The biotin/lipoyl-binding protein from Erysipelotrichia poses a problem of mixed chemistry: its strands and loops set charged and polar side chains among aliphatic ones. An antibody Fv binding here must cover the nonpolar surface without stranding a charge.

Target: MKIYKIKVNGKTYRVELESIEQVSTVPIKEKRKEEPKKILSDEGGKRVVSPIQGQISNIKVKVGNKVKKGDVLLIIEAMKLENEIVSSFDGEVAQILVTKGQNVKANEPVVIIE

Starting Fv: VH: EVQLQQSGAELVKPGASVKLSCTASGFSITDDWIHWVKQRPEQGLEWIGRIFAGSGRIKYDPKFQGKATITADTSSNTAYLQLSSLTSEDTAVYYCARLGLKAYWGQGTTLTVSS VL: DIVLTQSQKFMSTSVGDRVSVTCKASQNIGRVVAWYQQKPGQSPKALIYSASNRHSGVPDRFTGSGSGTDFTLTISNVQSEDLAEYFCQQYYRLPYTFGGGTKLEIK

Co-folded model of the target and the binder:
């Protein structure tokens, strides 16, 4: 049985711990809000990014089209495979930032949904 | 052939309002954004806002909110920029434009605000 | 707001030269940058989109490069008709913003 001294706001407490569990401090639930929020930025719409490096082979949408999460927006050819890039959001296509034949890098923004 | 034909030069008094027009041909204003841009020699190019007439979405730079009102008439394929409470700071050339991948600029409308 | 800085306000060159116009963004904007040419008394003309793609009808001597925060418009074999002001523009985030411009003079 061990008694621990814990200092909180300059005050010392004597506590007996029932168990020690490593809670995920994965950035902490408070800080987590900021990171997910940043991915879902509301400033000027929400950005769909390319998850891979490749070349735009086809664009399946136009500005003004309504889309749902999971709808195919465009096709990227990478390593001779065609990859469907889907919307991460429900909304309306506000802007298409790339054209057929353009090379893109991973995490490059390709479509804005509002 | 894409064209953006803007209305003619305007000379107006301080405190008045003016409505500038931009008529598109070669595409429908329901299919692309129409942007408005202000140009003054010492302040350069300033984005005012944009309209997508297909869904009625409008966005403004905050510093032009209250000054500028962007509208469109799909039957005439025309976008409008209304400027209110005019001052000498509103003296500029105003462009309508498509921006980004299909960029094309109108010829500009000179607005002069003078007593 | 994203600030675009064109550090050279004026540049002077001769026909046949190679010049580079620079544009620096206040934050990473990927390649979401356009370049425009404005000749005296005219409206802007589109040159480059997506940092390096030429618009239709733009001569090959105009090339764009860069990503992130540093962008360059290079004019090789400068011609007398290239006398103009050159602007960069970001369309990464609203409000859209423009560089302050670089006036190219031909000796």
């Amino acid at each position: 049985m061990k008694i621990y001294k814990i200092k909180v706001n300059g005050k010392t407490y004597r506590v007996e711990l029932e168990s020690i569990e490593q809670v995920s401090t994965v950035p902490i639930k408070e800080k987590r809000k900021e990171e997910p929020k940043k991915i879902l930025s509301d400033e000027g719409g929400k950005r769909v990014v390319s998850p891979i490096q490749g070349q735009i082979s086809n664009i399946k949408v136009k500005v003004g089209n309504k889309v749902k999460k999971g709808d195919v927006l465009l096709i990227i050819e990478a390593m001779k495979l065609e990859n469907e890039i889907v919307s991460s959001f429900d909304g309306e296509v506000a802007q298409i930032l790339v054209t057929k034949g353009q090379n893109v890098k991973a995490n490059e923004p390709v479509v804005i949904i509002e | 052939e894409v064209q953006l034909q803007q209305s003619g030069a305007e000379l107006v008094k301080p405190g008045a309002s003016v409505k500038l027009s931009c008529t598109a041909s070669g595409f429908s204003i329901t299919d692309d954004w129409i942007h408005w841009v202000k140009q003054r020699p010492e302040q350069g190019l300033e984005w005012i806002g944009r309209i997508f007439a297909g869904s009625g979405r409008i966005k403004y730079d905050p510093k032009f909110q209250g000054k500028a009102t962007i509208t469109a008439d799909t039957s005439s394929n025309t976008a409008y920029l209304q400027l209110s409470s005019l001052t000498s700071e509103d003296t500029a050339v105003y462009y309508c434009a498509r921006l980004g991948l299909k960029a094309y600029w109108g010829q500009g409308t000179t607005l002069t605000v003078s007593s | 707001d994203i600030v675009l800085t064109q550090s050279q306000k004026f540049m002077s060159t001769s026909v046949g030269d190679r010049v580079s116009v620079t544009c620096k963004a206040s934050q990473n904007i990927g390649r979401v940058v356009a370049w425009y040419q404005q000749k005296p008394g005219q409206s802007p003309k589109a040159l480059i989109y997506s940092a390096s793609n030429r618009h239709s009808g733009v001569p090959d001597r105009f090339t764009g490069s860069g990503s992130g925060t540093d962008f360059t418009l290079t004019i090789s074999n400068v011609q007398s008709e290239d006398l103009a002001e050159y602007f960069c523009q970001q369309y990464y985030r609203l409000p859209y913003t423009f560089g302050g411009g670089t006036k190219l003079e031909i000796k």

All structures and binding outcomes here are predicted, and none is measured. Numbering is sequential along each chain. Binder residues are marked VH or VL, and unmarked residues are the target's. Each design is built on and compared with the baseline, the best design so far.

## Design 1: VH Phe52→Ile

VH Phe52, in CDR-H2, packs against Val63 and Gly64. Carrying isoleucine, the binder forms a weaker predicted interaction than the baseline. Only the Val63 contact survives, perhaps because a branched chain cannot lie over glycine as a flat ring does.

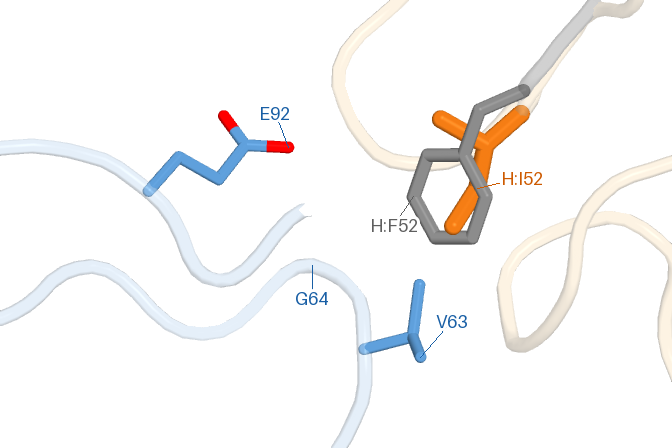
VH Phe52→Ile beside Val63, Gly64 and Glu92, with the old side chain gray, the new one orange and target residues blue. Dashes in these pictures mark polar contacts in a single prediction; the text follows the consensus of the predictions, so the two can differ.

## Design 2: VH Leu101→Tyr

VH Leu101, in CDR-H3, rests on Leu97 and Val98. With tyrosine, predicted affinity diminishes. The ring meets Val98 and Thr99, and VH Arg50 gains a hydrogen bond to Gln95. Losing the aliphatic match with Leu97 probably outweighs these gains.

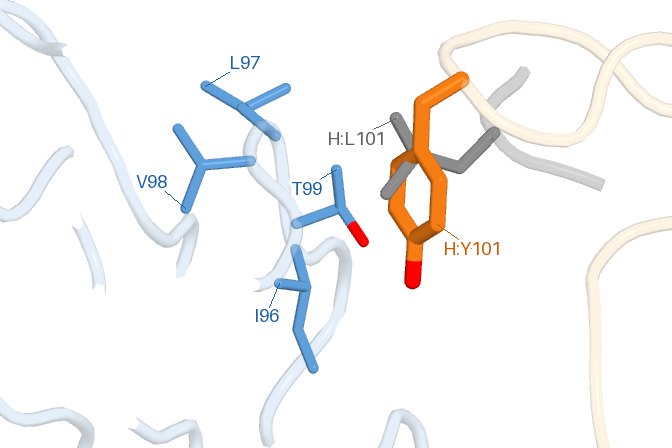
VH Leu101→Tyr with Leu97, Val98 and Thr99.

## Design 3: VH Lys59→Ile

VH Lys59, in CDR-H2, only grazes Glu114. On substituting isoleucine, modelled binding suffers. The pose shifts, the new residue brushes Asp42, and VH Arg57 stops packing on Glu92. A positive charge may help in these acidic surroundings even without close contact.

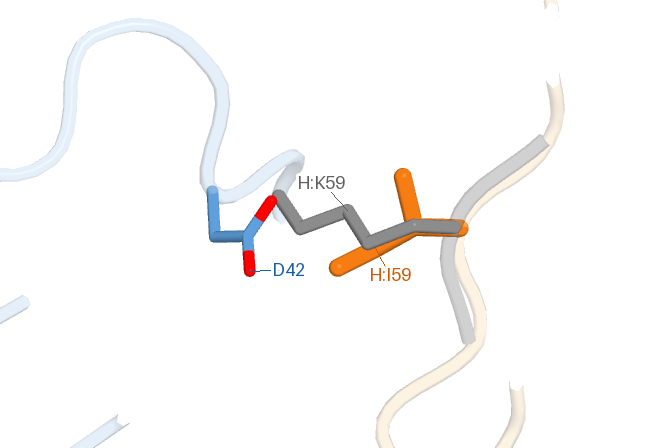
VH Lys59→Ile near Asp42, with the old binder laid onto the new pose.

## Design 4: VH Arg57→Ile

VH Arg57, also in CDR-H2, packs against Glu92 and Glu114 and forms salt bridges with both. With isoleucine, predicted binding deteriorates sharply. No reliable pose emerges, plausibly because a short hydrocarbon cannot pair with either carboxylate.

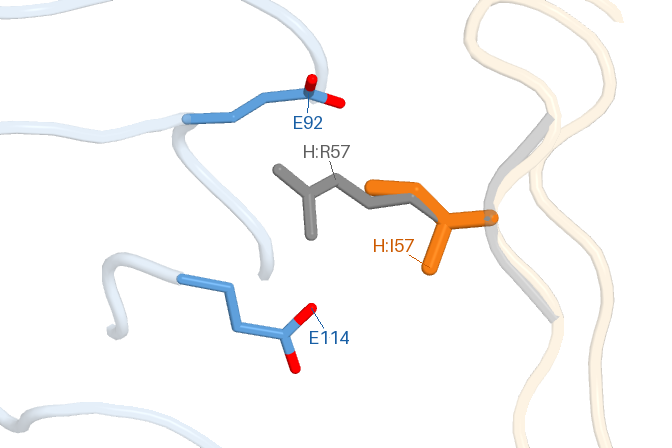
VH Arg57→Ile with Glu92 and Glu114, the variant laid onto the earlier design's pose.

## Design 5: VL Tyr91→Asn

VL Tyr91, in CDR-L3, lies against Leu97. The asparagine variant's computed grip loosens greatly. Its placement on the target becomes uncertain, suggesting that a small polar amide cannot replace the ring as a cover for Leu97.

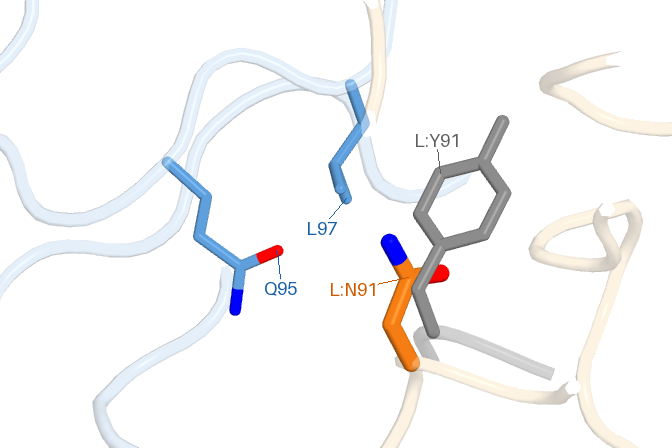
VL Tyr91→Asn with Gln95 and Leu97.

## Design 6: VH Trp33→Leu

VH Trp33, in CDR-H1, hydrogen-bonds to the backbone of Ala94. The leucine variant is expected to bind less strongly than the baseline. It scarcely reaches Ala94 and has no donor to replace the indole NH. New links from VH Arg50 to Gln95 and VH Lys59 to Glu114 apparently fail to compensate.

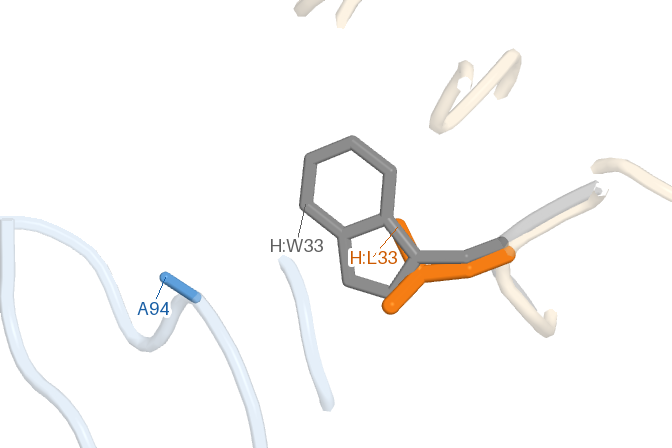
VH Trp33→Leu near Ala94, with the old binder laid onto the new pose.

## Design 7: VH Phe52→Tyr

This substitution adds a hydroxyl to the ring covering Val63 and Gly64. Carrying it, the binder makes a weaker modelled interaction. Tyrosine packs on Val63 and hydrogen-bonds to its backbone, while VH Arg50 bonds to Gln95. As with isoleucine, the Gly64 contact goes, which may be the real cost.

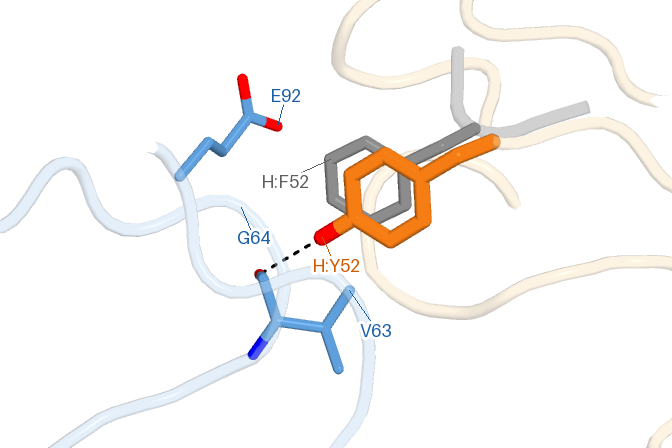
VH Phe52→Tyr with Val63, Gly64 and Glu92.

## Design 8: VL Tyr96→Asn

VL Tyr96, in CDR-L3, hydrogen-bonds to Gln95. With asparagine, predicted affinity is roughly retained, and the baseline stays. The new residue makes no lasting contact, while VL Val32 settles against Leu97. The tyrosine's hydrogen bond seems dispensable.

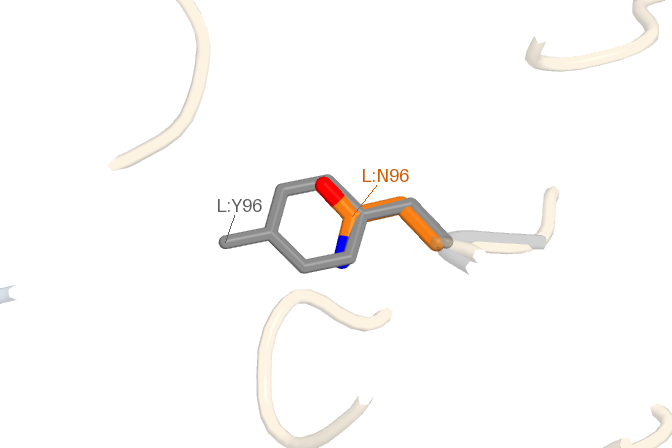
VL Tyr96→Asn, with the old binder laid onto the new pose and no target residue close enough to draw.

## Design 9: VL Tyr92→Glu

VL Tyr92, in CDR-L3, packs on Arg47 and Pro109, and its backbone hydrogen-bonds to Arg47. With glutamate, computed binding is essentially unaffected, so tyrosine stays. The backbone bond persists, a salt bridge to Arg47 appears, and VH Arg50 bonds to Gln95. These gains seem to balance the lost ring packing.

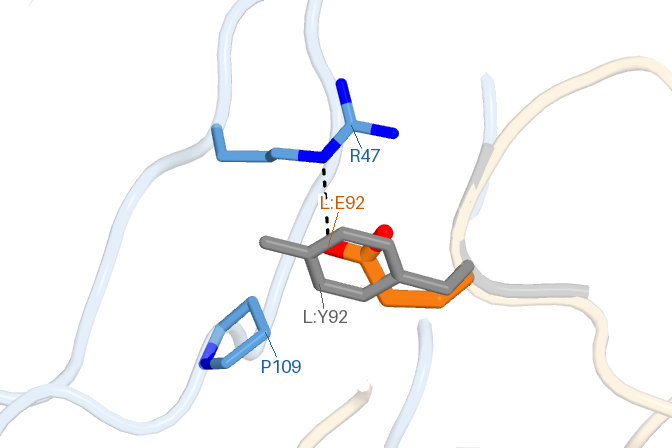
VL Tyr92→Glu with Arg47 and Pro109.

## Design 10: VL Tyr96→Phe

This substitution keeps the ring but removes the hydroxyl that bonds to Gln95. Predicted binding improves, and the design becomes the baseline. The pose shifts, phenylalanine only skims Gln95, and VH Arg50 bonds to it instead. That bond also appears in weaker designs, so it cannot explain the gain alone. The ring, which asparagine lacks, may help support the adjusted pose.

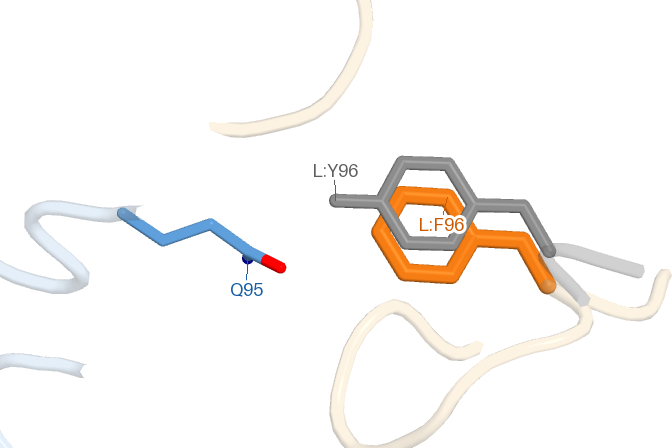
VL Tyr96→Phe beside Gln95.

## Design 11: VL Arg31→Trp

VL Arg31, in CDR-L1, forms a salt bridge with Glu108 and a hydrogen bond to the Asn103 backbone. The tryptophan variant's modelled grip loosens. In a shifted pose, the indole packs only on Glu108, probably too little to repay the lost polar bonds.

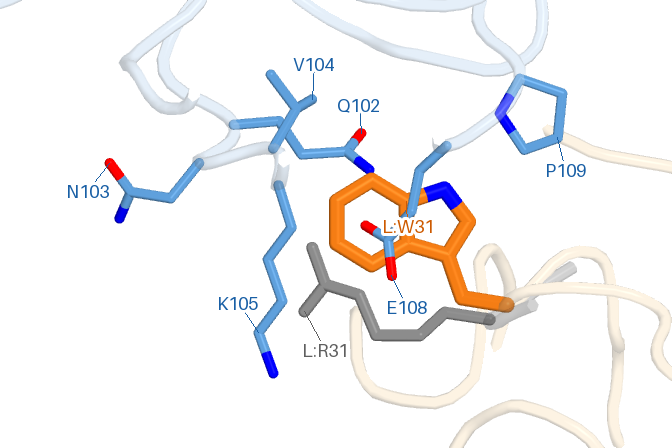
VL Arg31→Trp with Asn103, Lys105, Glu108 and Pro109.

## Design 12: VL Arg93→Lys

VL Arg93, in CDR-L3, sits near the like charge of Arg47. The lysine variant is predicted to bind about as strongly as the baseline and is not kept. The pose moves, lysine pairs with Asp42, and VL Tyr92 gains a hydrogen bond to Arg47. The contacts do not explain the lack of benefit.

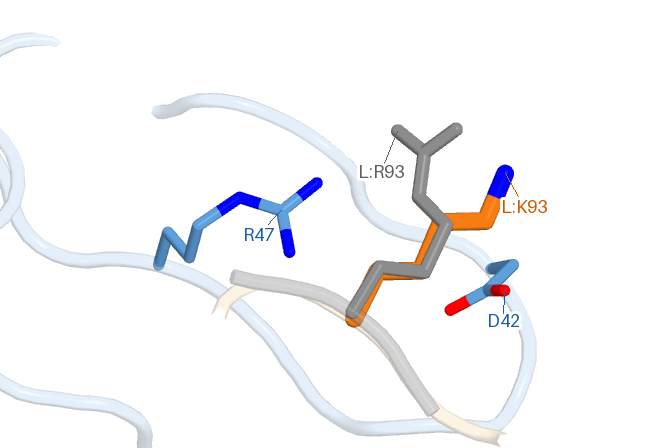
VL Arg93→Lys with Asp42 and Arg47.

## Design 13: VH Phe52→Asn

A small amide replaces the ring over Val63 and Gly64. The binder's computed interaction is weaker than the baseline's. Asparagine hardly meets Val63, and as the pose shifts, VH Leu101 leaves Thr99 and VL Tyr92 leaves Pro109. The ring may steady distant parts of the interface.

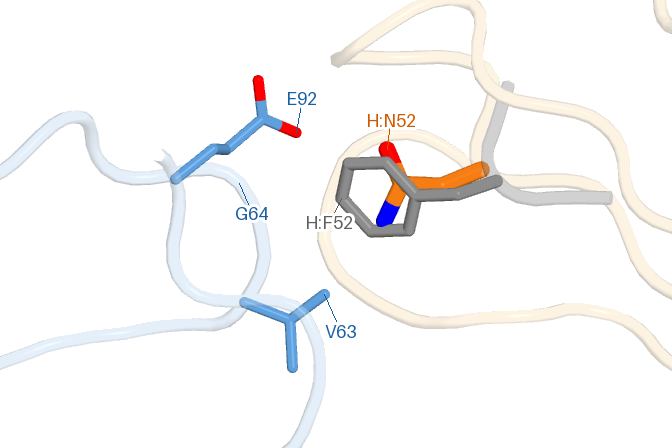
VH Phe52→Asn with Val63, Gly64 and Glu92.

## Design 14: VH Ser55→Tyr

VH Ser55, in CDR-H2, hydrogen-bonds to Glu92. With tyrosine, expected affinity falls. The new ring takes over Gly64 from VH Phe52 in an altered pose, VH Arg57 loses its packing on Glu92, and VH Lys59 replaces VH Arg50 as the partner of Glu114. The added bulk seems to disrupt its neighbours.

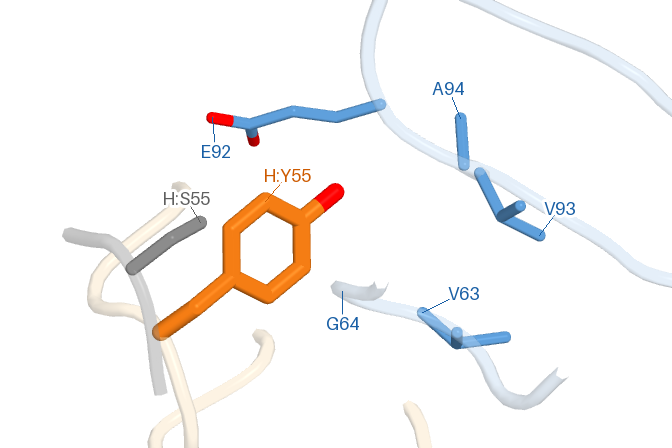
VH Ser55→Tyr with Val63, Gly64 and Glu92.

## Design 15: VL Arg31→Phe

The arginine that bonds to Glu108 and the Asn103 backbone gives way to a phenyl ring. Modelled binding improves, and this becomes the baseline. The pose adjusts, and phenylalanine packs on both Val98 and Glu108. Being smaller than tryptophan, it may fit into nonpolar surface that the indole misses.

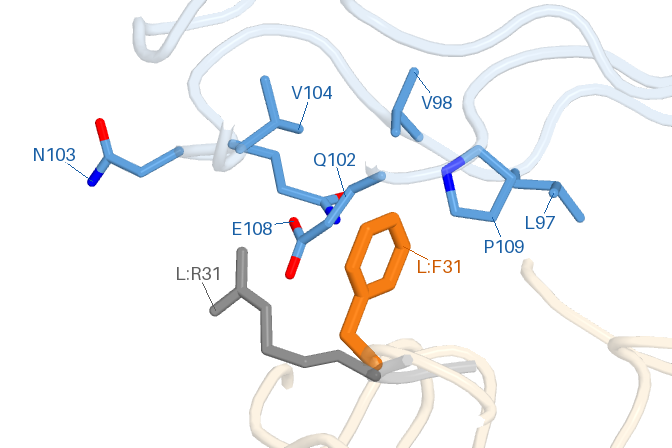
VL Arg31→Phe with Leu97, Val98, Glu108 and Pro109.

## Design 16: VH Leu101→Asn

The leucine against Leu97 and Val98 becomes a polar residue of similar size. Predicted binding deteriorates severely. Asparagine just brushes Val98 and Thr99, though framework residue VL Tyr49 gains packing on Thr99. Tyrosine also loses Leu97 but keeps some packing, which may explain its smaller penalty.

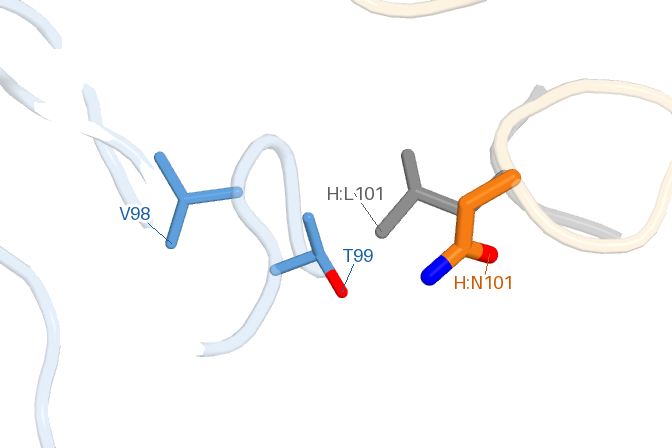
VH Leu101→Asn near Val98 and Thr99, with the old binder laid onto the new pose.

## Design 17: VL Gly30→Tyr

VL Gly30, in CDR-L1, has no consistent contact with the target. The tyrosine variant's computed grip tightens, and it becomes the baseline. The ring lies on Glu108 and Pro109, and VL Phe31 now reaches Pro109 too. The gain likely comes from covering new surface without surrendering a side-chain contact.

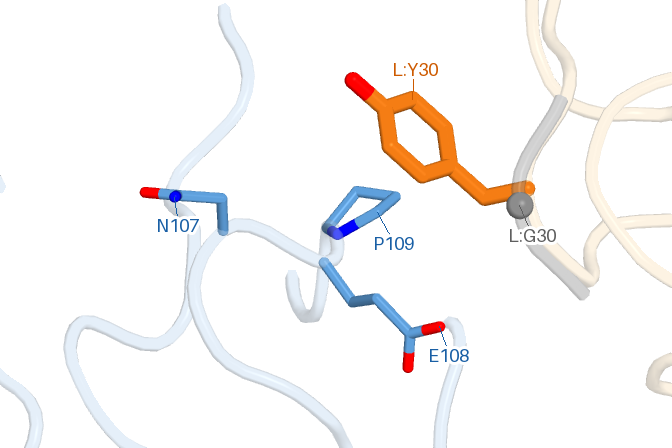
VL Gly30→Tyr with Asn107, Glu108 and Pro109.

## Design 18: VL Leu94→Ile

VL Leu94, in CDR-L3, packs on Glu43 and Gly44 and shares a backbone-to-backbone hydrogen bond with Glu43. The isoleucine variant is expected to bind about as strongly as the baseline, so leucine stays. Only a faint touch on Gly44 remains, suggesting that these loop contacts contribute little.

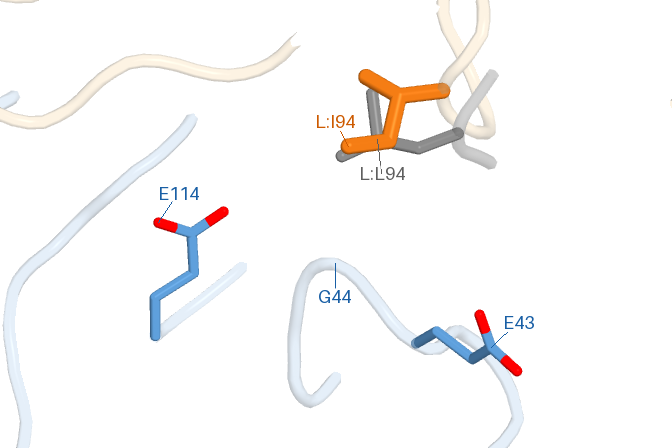
VL Leu94→Ile with Glu43, Gly44 and Glu114.

## What the target wants

The best overall is design 17, carrying VL Tyr96→Phe, VL Arg31→Phe and VL Gly30→Tyr. Its modelled interface is confident, and its predicted binding is far better than that of the starting Fv.

Final Fv: VH: EVQLQQSGAELVKPGASVKLSCTASGFSITDDWIHWVKQRPEQGLEWIGRIFAGSGRIKYDPKFQGKATITADTSSNTAYLQLSSLTSEDTAVYYCARLGLKAYWGQGTTLTVSS VL: DIVLTQSQKFMSTSVGDRVSVTCKASQNIYFVVAWYQQKPGQSPKALIYSASNRHSGVPDRFTGSGSGTDFTLTISNVQSEDLAEYFCQQYYRLPFTFGGGTKLEIK

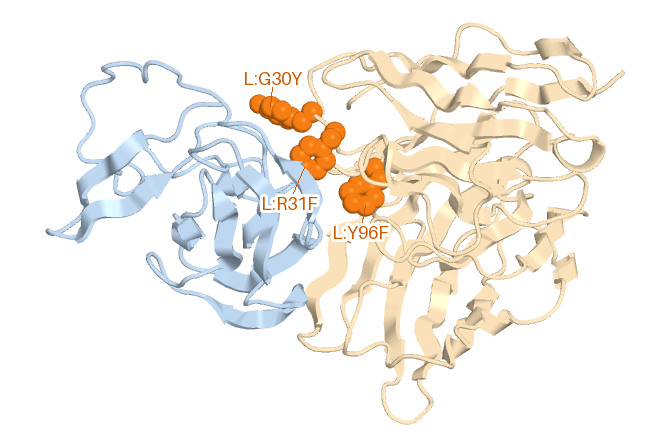
The final complex, with the target pale blue, the binder pale orange and side chains differing from the start as orange spheres.

The predictions favor nonpolar cover around Leu97 and Val98, supplied by VH Leu101, VL Tyr91 and VL Phe31. VL Tyr30 extends that cover over Glu108 and Pro109, and phenylalanine is the best residue tried at VL 96.

Around the acidic Glu92 and Glu114, they favor positive charge, above all VH Arg57, with VH Lys59 and the unvaried VH Arg50 alongside. VH Ser55 offers a small hydrogen-bonding partner for Glu92, VH Trp33 a donor for the Ala94 backbone, and VH Phe52 a plain ring for Val63 and Gly64. VL 92, 93 and 94 tolerate the substitutions tried.

The predictions argue most strongly against removing the charge at VH 57 or putting a small polar residue at VL 91 or VH 101. They also disfavor oversized rings at VH 55, VH 101 and VL 31, and hydrogen bonds bought at the expense of packing.